The target is copper resistance protein C from Enterobacteriaceae.

Target sequence (residues unprefixed): MRHLTHQYPAANAQVTAAPQAITLNFSEGVETGFSGAKITGPKNENIKTLPAKRNEQDQKQLIVPLADSLKPGTYTVDWHVVSVDGHKTKGHYTFSVK

Starting antibody Fv (heavy chain H:, light chain L:, each numbered sequentially): VH: QVQLVESGGGVVQPGRSLRLSCAASGFTIDDSFMHWVRQTTGKGLEWVAIIIPFIDIEYYADSVKGRLTISRDNSKNTLYLQMNSLRVEDTALYYCARTTVRSGGTFKLRFIWGQGTMVTVSS VL: DIQMTQSPSTLSASVGDRVTITCRASQSISNYLAWYQQKPGKAPNLLIYKASNLQSGVPSRFSGSGSGTEFTLTISSLQPDDFATYYCQQYEVLFTFGQGTRVEIK

Every structure and outcome here is a computed prediction of the interface, and none is a laboratory measurement.

## Round 1: H:Asp31 and H:Phe33

Q: What happens when H:Asp31 and H:Phe33, in CDR-H1, both become Ser?

A: The pair is predicted to weaken binding sharply, and no reliable pose emerges. H:Asp31 only grazes Lys88, while H:Phe33 rests against Phe34, His80, Val82 and Lys88. Losing that ring is the likelier cause, though the mutations are not separated.

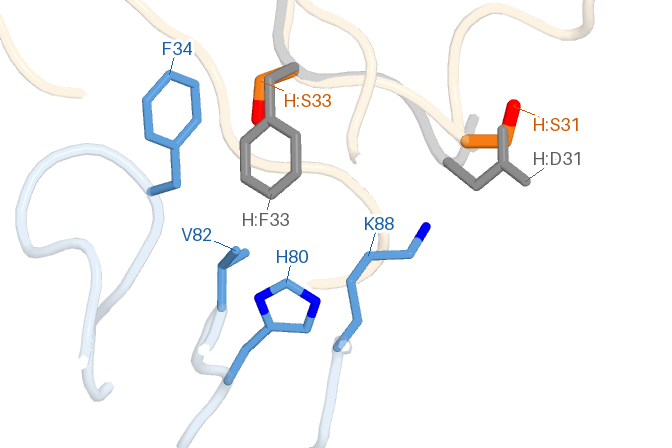
H:Asp31 and H:Phe33 to Ser, overlaid on the earlier pose near Phe34, His80, Val82 and Lys88, with old side chains gray, new ones orange and target residues blue. Throughout, dashed lines are the polar contacts of just the one model drawn; the description keeps to bonds found in a majority of the models.

## Round 2: H:Ile55

Q: How does H:Ile55 to Ser, in CDR-H2, fare?

A: It is predicted to strengthen binding and joins the best design so far. Ile lies against Gly36, Asp78 and His80, whereas Ser makes no lasting contact. H:Ile57 now reaches His80 and H:Tyr59 hydrogen-bonds to it, although some other contacts lapse. Removing bulk may let the loop settle better on the target's strands.

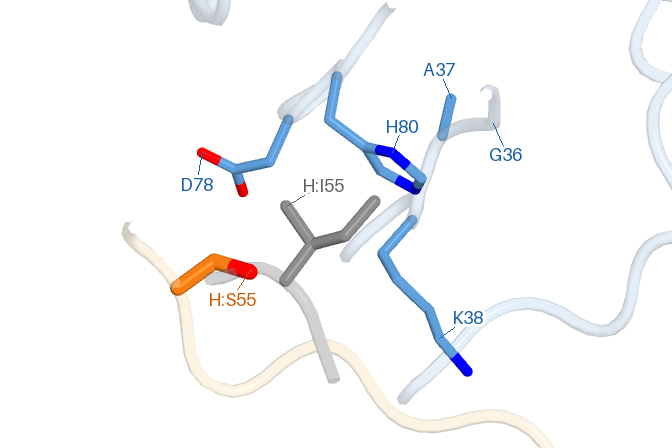
H:Ile55 to Ser beside Gly36, Asp78 and His80.

## Round 3: H:Ile52 and H:Arg102

Q: What about H:Ile52 to Asn together with H:Arg102 to Gln?

A: Predicted binding drops steeply. In CDR-H2, Asn keeps Ile's contact with His80 and adds a hydrogen bond. In CDR-H3, however, Arg forms a salt bridge with Asp85 and hydrogen bonds to its backbone and to His87, while Gln merely brushes Gly86. That lost network plausibly contributes.

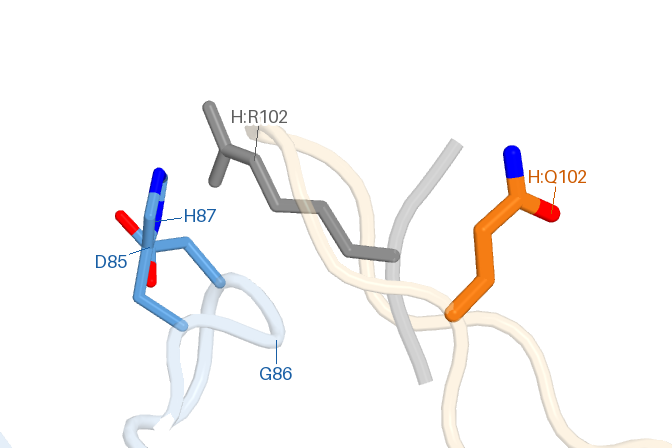
H:Arg102 to Gln near Asp85, Gly86 and His87.

## Round 4: H:Thr106

Q: What does H:Thr106 to Ile do in CDR-H3?

A: It is predicted to be very harmful, leaving no dependable pose. Thr hardly touches Asp85, so its contacts don't explain the result.

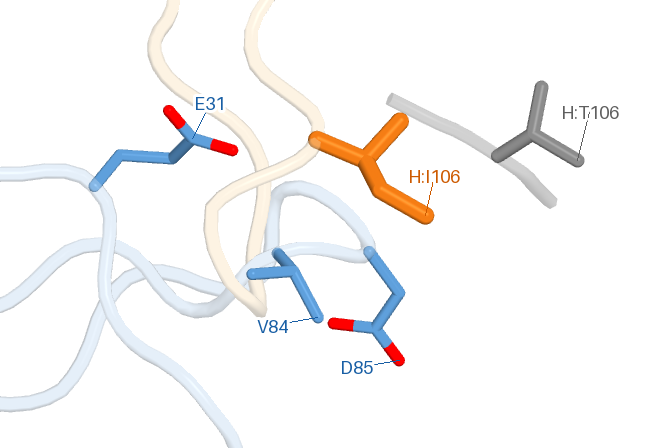
H:Thr106 to Ile, overlaid on the earlier pose near Glu31, Val84 and Asp85.

## Round 5: L:Tyr32

Q: How does CDR-L1 respond to L:Tyr32 to Leu?

A: The mutation is predicted to be harmless but no help, so Tyr stays. Tyr lies against Glu31 and Arg54 and hydrogen-bonds to both, while Leu touches Thr32 instead. Those bonds appear dispensable, or new heavy-chain packing compensates.

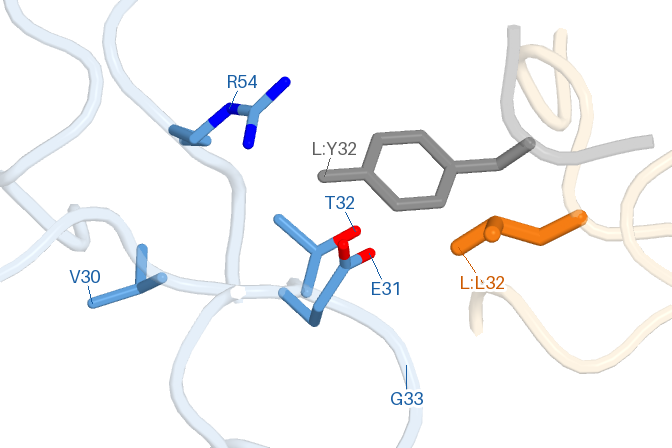
L:Tyr32 to Leu near Glu31, Thr32 and Arg54.

## Round 6: H:Asp30 and H:Ile57

Q: What follows from H:Asp30 to Ser plus H:Ile57 to Val?

A: Together they are predicted to weaken binding. Neither residue at H:30 holds a target contact, and Val in CDR-H2 meets Lys38 and His80 just as Ile does. Farther away, L:Tyr91 loses a backbone hydrogen bond to Gly33, but the contacts give no clear explanation.

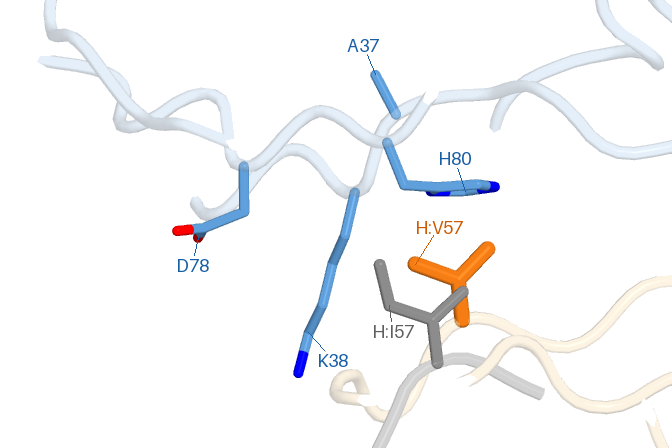
H:Ile57 to Val beside Lys38 and His80.

## Round 7: L:Tyr32

Q: And L:Tyr32 to Phe?

A: Predicted binding is essentially unchanged, and Tyr remains. Phe keeps the ring against Glu31 and Arg54 without the hydrogen bonds, again suggesting that the hydroxyl adds little.

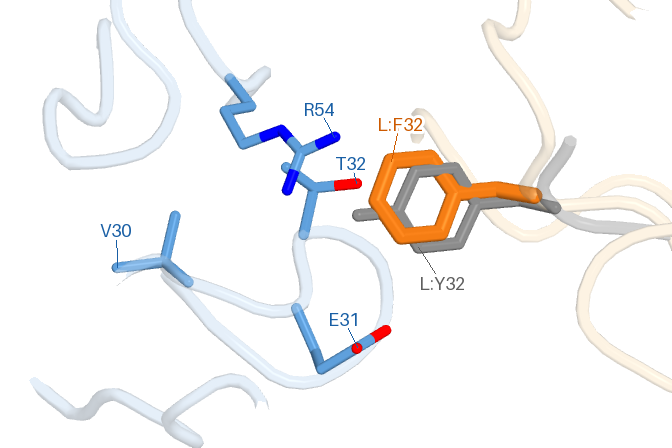
L:Tyr32 to Phe beside Glu31 and Arg54.

## Round 8: L:Phe95

Q: What is the effect of L:Phe95 to Tyr, in CDR-L3?

A: This is predicted to weaken binding severely, with no trustworthy pose. The original ring sits against the target's Phe34. An added hydroxyl may find neither room nor a polar partner in that hydrophobic spot.

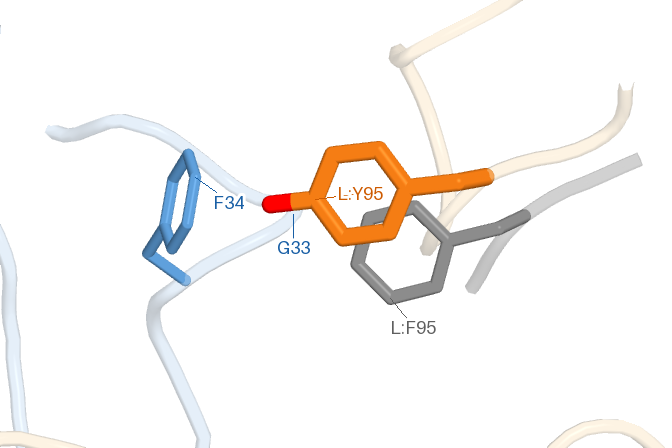
L:Phe95 to Tyr near Gly33 and Phe34.

## Round 9: H:Phe33

Q: How does H:Phe33 to Trp turn out?

A: A large loss of binding is predicted. Trp touches Phe34, Val82 and Lys88, as Phe does, but H:Arg102 loses its salt bridge with Asp85. The larger ring may disturb the neighboring CDR-H3.

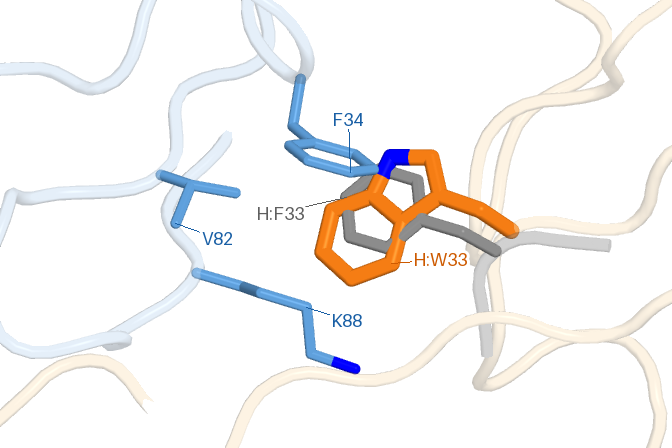
H:Phe33 to Trp against Phe34, Val82 and Lys88.

## Round 10: H:Tyr59 and H:Leu109

Q: What if H:Tyr59 becomes Leu and H:Leu109 becomes Pro?

A: The combination is predicted to be very harmful, and its pose is uncertain. Leu cannot make H:Tyr59's hydrogen bond to His80. Pro replaces a side chain that contacts Phe34 and may also distort CDR-H3. Either could be responsible.

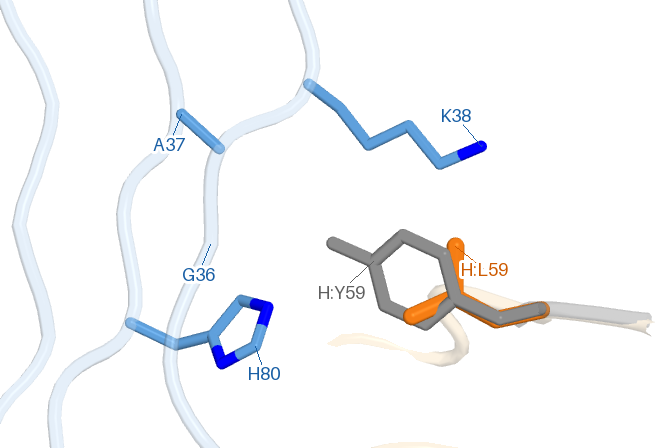
H:Tyr59 to Leu, overlaid on the earlier pose near Gly36, Lys38 and His80.

## Round 11: H:Ile57 and L:Phe95

Q: What comes of H:Ile57 to Gln with L:Phe95 to Ile?

A: They are predicted to weaken binding greatly. Gln gives up Ile's packing against Lys38 and His80 and only skims the target. L:Ile95 still meets Phe34, but the H:Tyr59 hydrogen bond to His80 and the H:Phe107 backbone bond to Asp85 disappear. The damage cannot be assigned to either mutation.

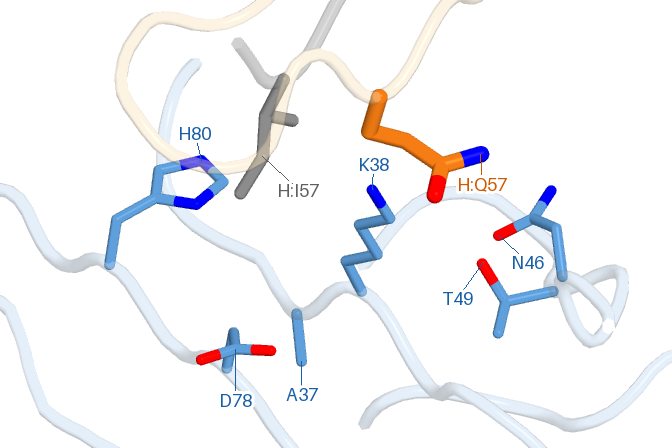
H:Ile57 to Gln near Ala37, Lys38, Thr49 and His80.

## Round 12: L:Glu92 and L:Val93

Q: How do L:Glu92 to Asp and L:Val93 to Tyr play out in CDR-L3?

A: The pair is predicted to be helpful, and both enter the best design so far. Glu makes a backbone hydrogen bond to Thr32 but sits near the like-charged Glu56, whereas the shorter Asp forms a salt bridge with Arg54. Tyr extends Val's contact with Pro51 to Lys53. Better charge pairing and broader packing may both count, even as L:Tyr32 loses its hydrogen bonds.

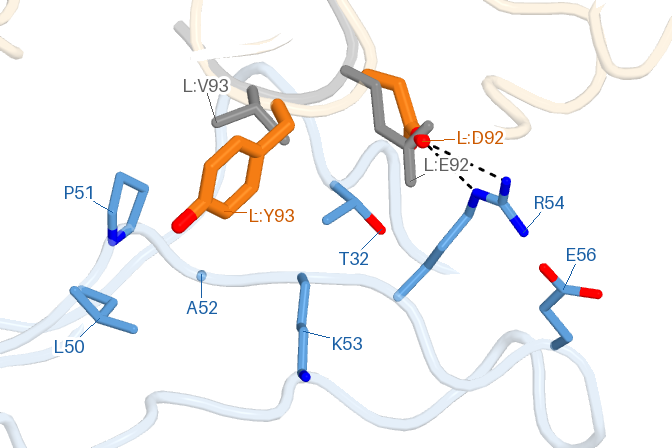
L:Glu92 to Asp and L:Val93 to Tyr near Pro51, Lys53, Arg54 and Glu56.

## Round 13: H:Tyr59 and H:Phe107

Q: What about H:Tyr59 to Asp alongside H:Phe107 to Pro?

A: Predicted binding falls drastically, and no convincing pose is found. Asp may be too short to reach His80 as Tyr does. In CDR-H3, H:Phe107 lies against Glu31 and Asp85 and bonds to the Asp85 backbone, an arrangement Pro could disrupt. This round cannot separate the effects.

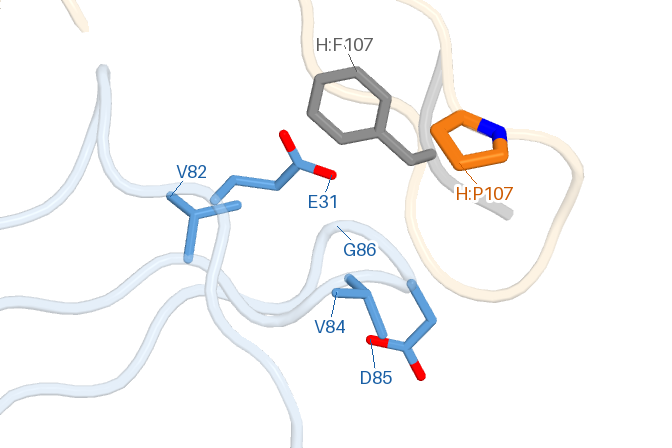
H:Phe107 to Pro, overlaid on the earlier pose near Glu31, Val84 and Asp85.

## Round 14: H:Arg102

Q: What does H:Arg102 to Lys change?

A: It is predicted to be harmful. Lys keeps the positive charge but only grazes Asp85 and Gly86, losing the salt bridge and the hydrogen bonds to Asp85 and His87. Taken with Gln earlier, this suggests the site needs Arg's flat guanidinium group, which can donate hydrogen bonds in several directions.

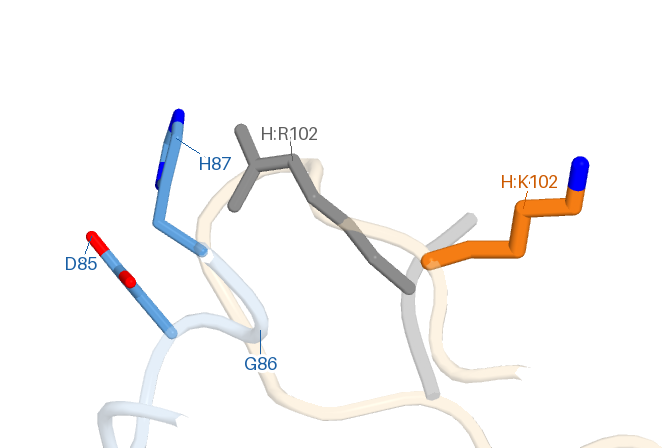
H:Arg102 to Lys near Asp85, Gly86 and His87.

## Round 15: L:Tyr32

Q: What happens with L:Tyr32 to Arg?

A: This is predicted to strengthen binding, and Arg joins the best design so far. Tyr by now has only glancing contacts. Arg takes over the salt bridge with Glu31 from L:Lys50, despite lying near the positive Arg54, and heavy-chain packing shifts too. Since Leu and Phe made no difference earlier, the charge probably supplies the gain.

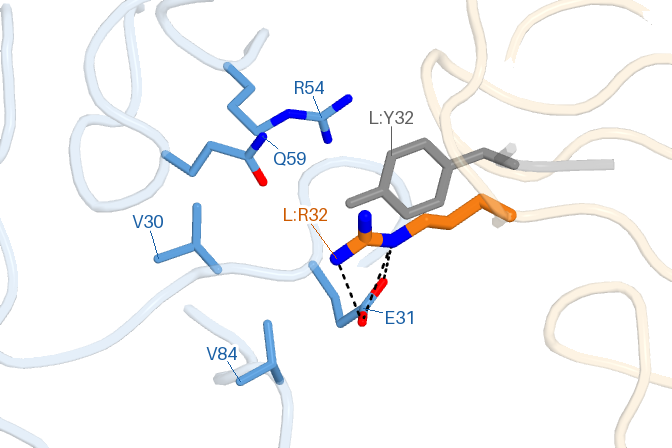
L:Tyr32 to Arg near Glu31 and Arg54.

## Round 16: H:Phe107

Q: How does H:Phe107 to Pro fare on its own?

A: It is predicted to weaken binding sharply and is not kept. Pro still touches Glu31 and Asp85, and adds Val84 and Gly86, but the backbone hydrogen bond to Asp85 vanishes, as does H:Arg102's salt bridge. Pro's rigid ring and missing amide hydrogen probably spoil the fit between the loops.

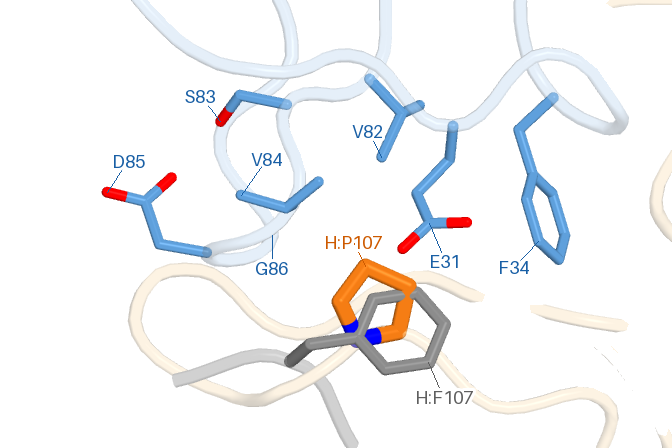
H:Phe107 to Pro beside Glu31, Val84, Asp85 and Gly86.

## What this target wants

The best design overall carries H:Ile55 to Ser, L:Tyr32 to Arg, L:Glu92 to Asp and L:Val93 to Tyr. It is predicted to bind far better than the start, with a confidently modelled interface.

Final sequence: VH: QVQLVESGGGVVQPGRSLRLSCAASGFTIDDSFMHWVRQTTGKGLEWVAIIIPFSDIEYYADSVKGRLTISRDNSKNTLYLQMNSLRVEDTALYYCARTTVRSGGTFKLRFIWGQGTMVTVSS VL: DIQMTQSPSTLSASVGDRVTITCRASQSISNRLAWYQQKPGKAPNLLIYKASNLQSGVPSRFSGSGSGTEFTLTISSLQPDDFATYYCQQYDYLFTFGQGTRVEIK

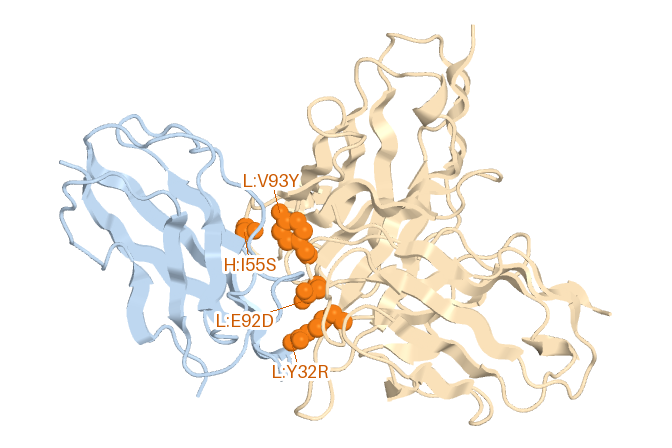
The whole final complex, with the target pale blue, the binder pale orange and side chains that differ from the start as orange spheres.

The predictions favor a close-fitting hydrophobic cradle for the target's Phe34, built from H:Phe33, H:Val101, H:Leu109, L:Tyr91 and L:Phe95. Phe suits H:33 and L:95 better than larger rings do.

Around it, they favor matched charges: Arg at H:102 for Asp85, Arg at L:32 for Glu31, and Asp at L:92 for Arg54, the last tested only together with Tyr at L:93, which covers Pro51 and Lys53. Along the strands bearing Lys38 and His80, they prefer a small Ser at H:55. H:Ile57 and H:Tyr59 also seem worth keeping, though they were changed only in pairs.

The predictions argue against Pro at H:107, where the backbone bonds to Asp85, against Lys as a stand-in for H:Arg102, and against Ile at H:106, despite how little Thr touches the target there.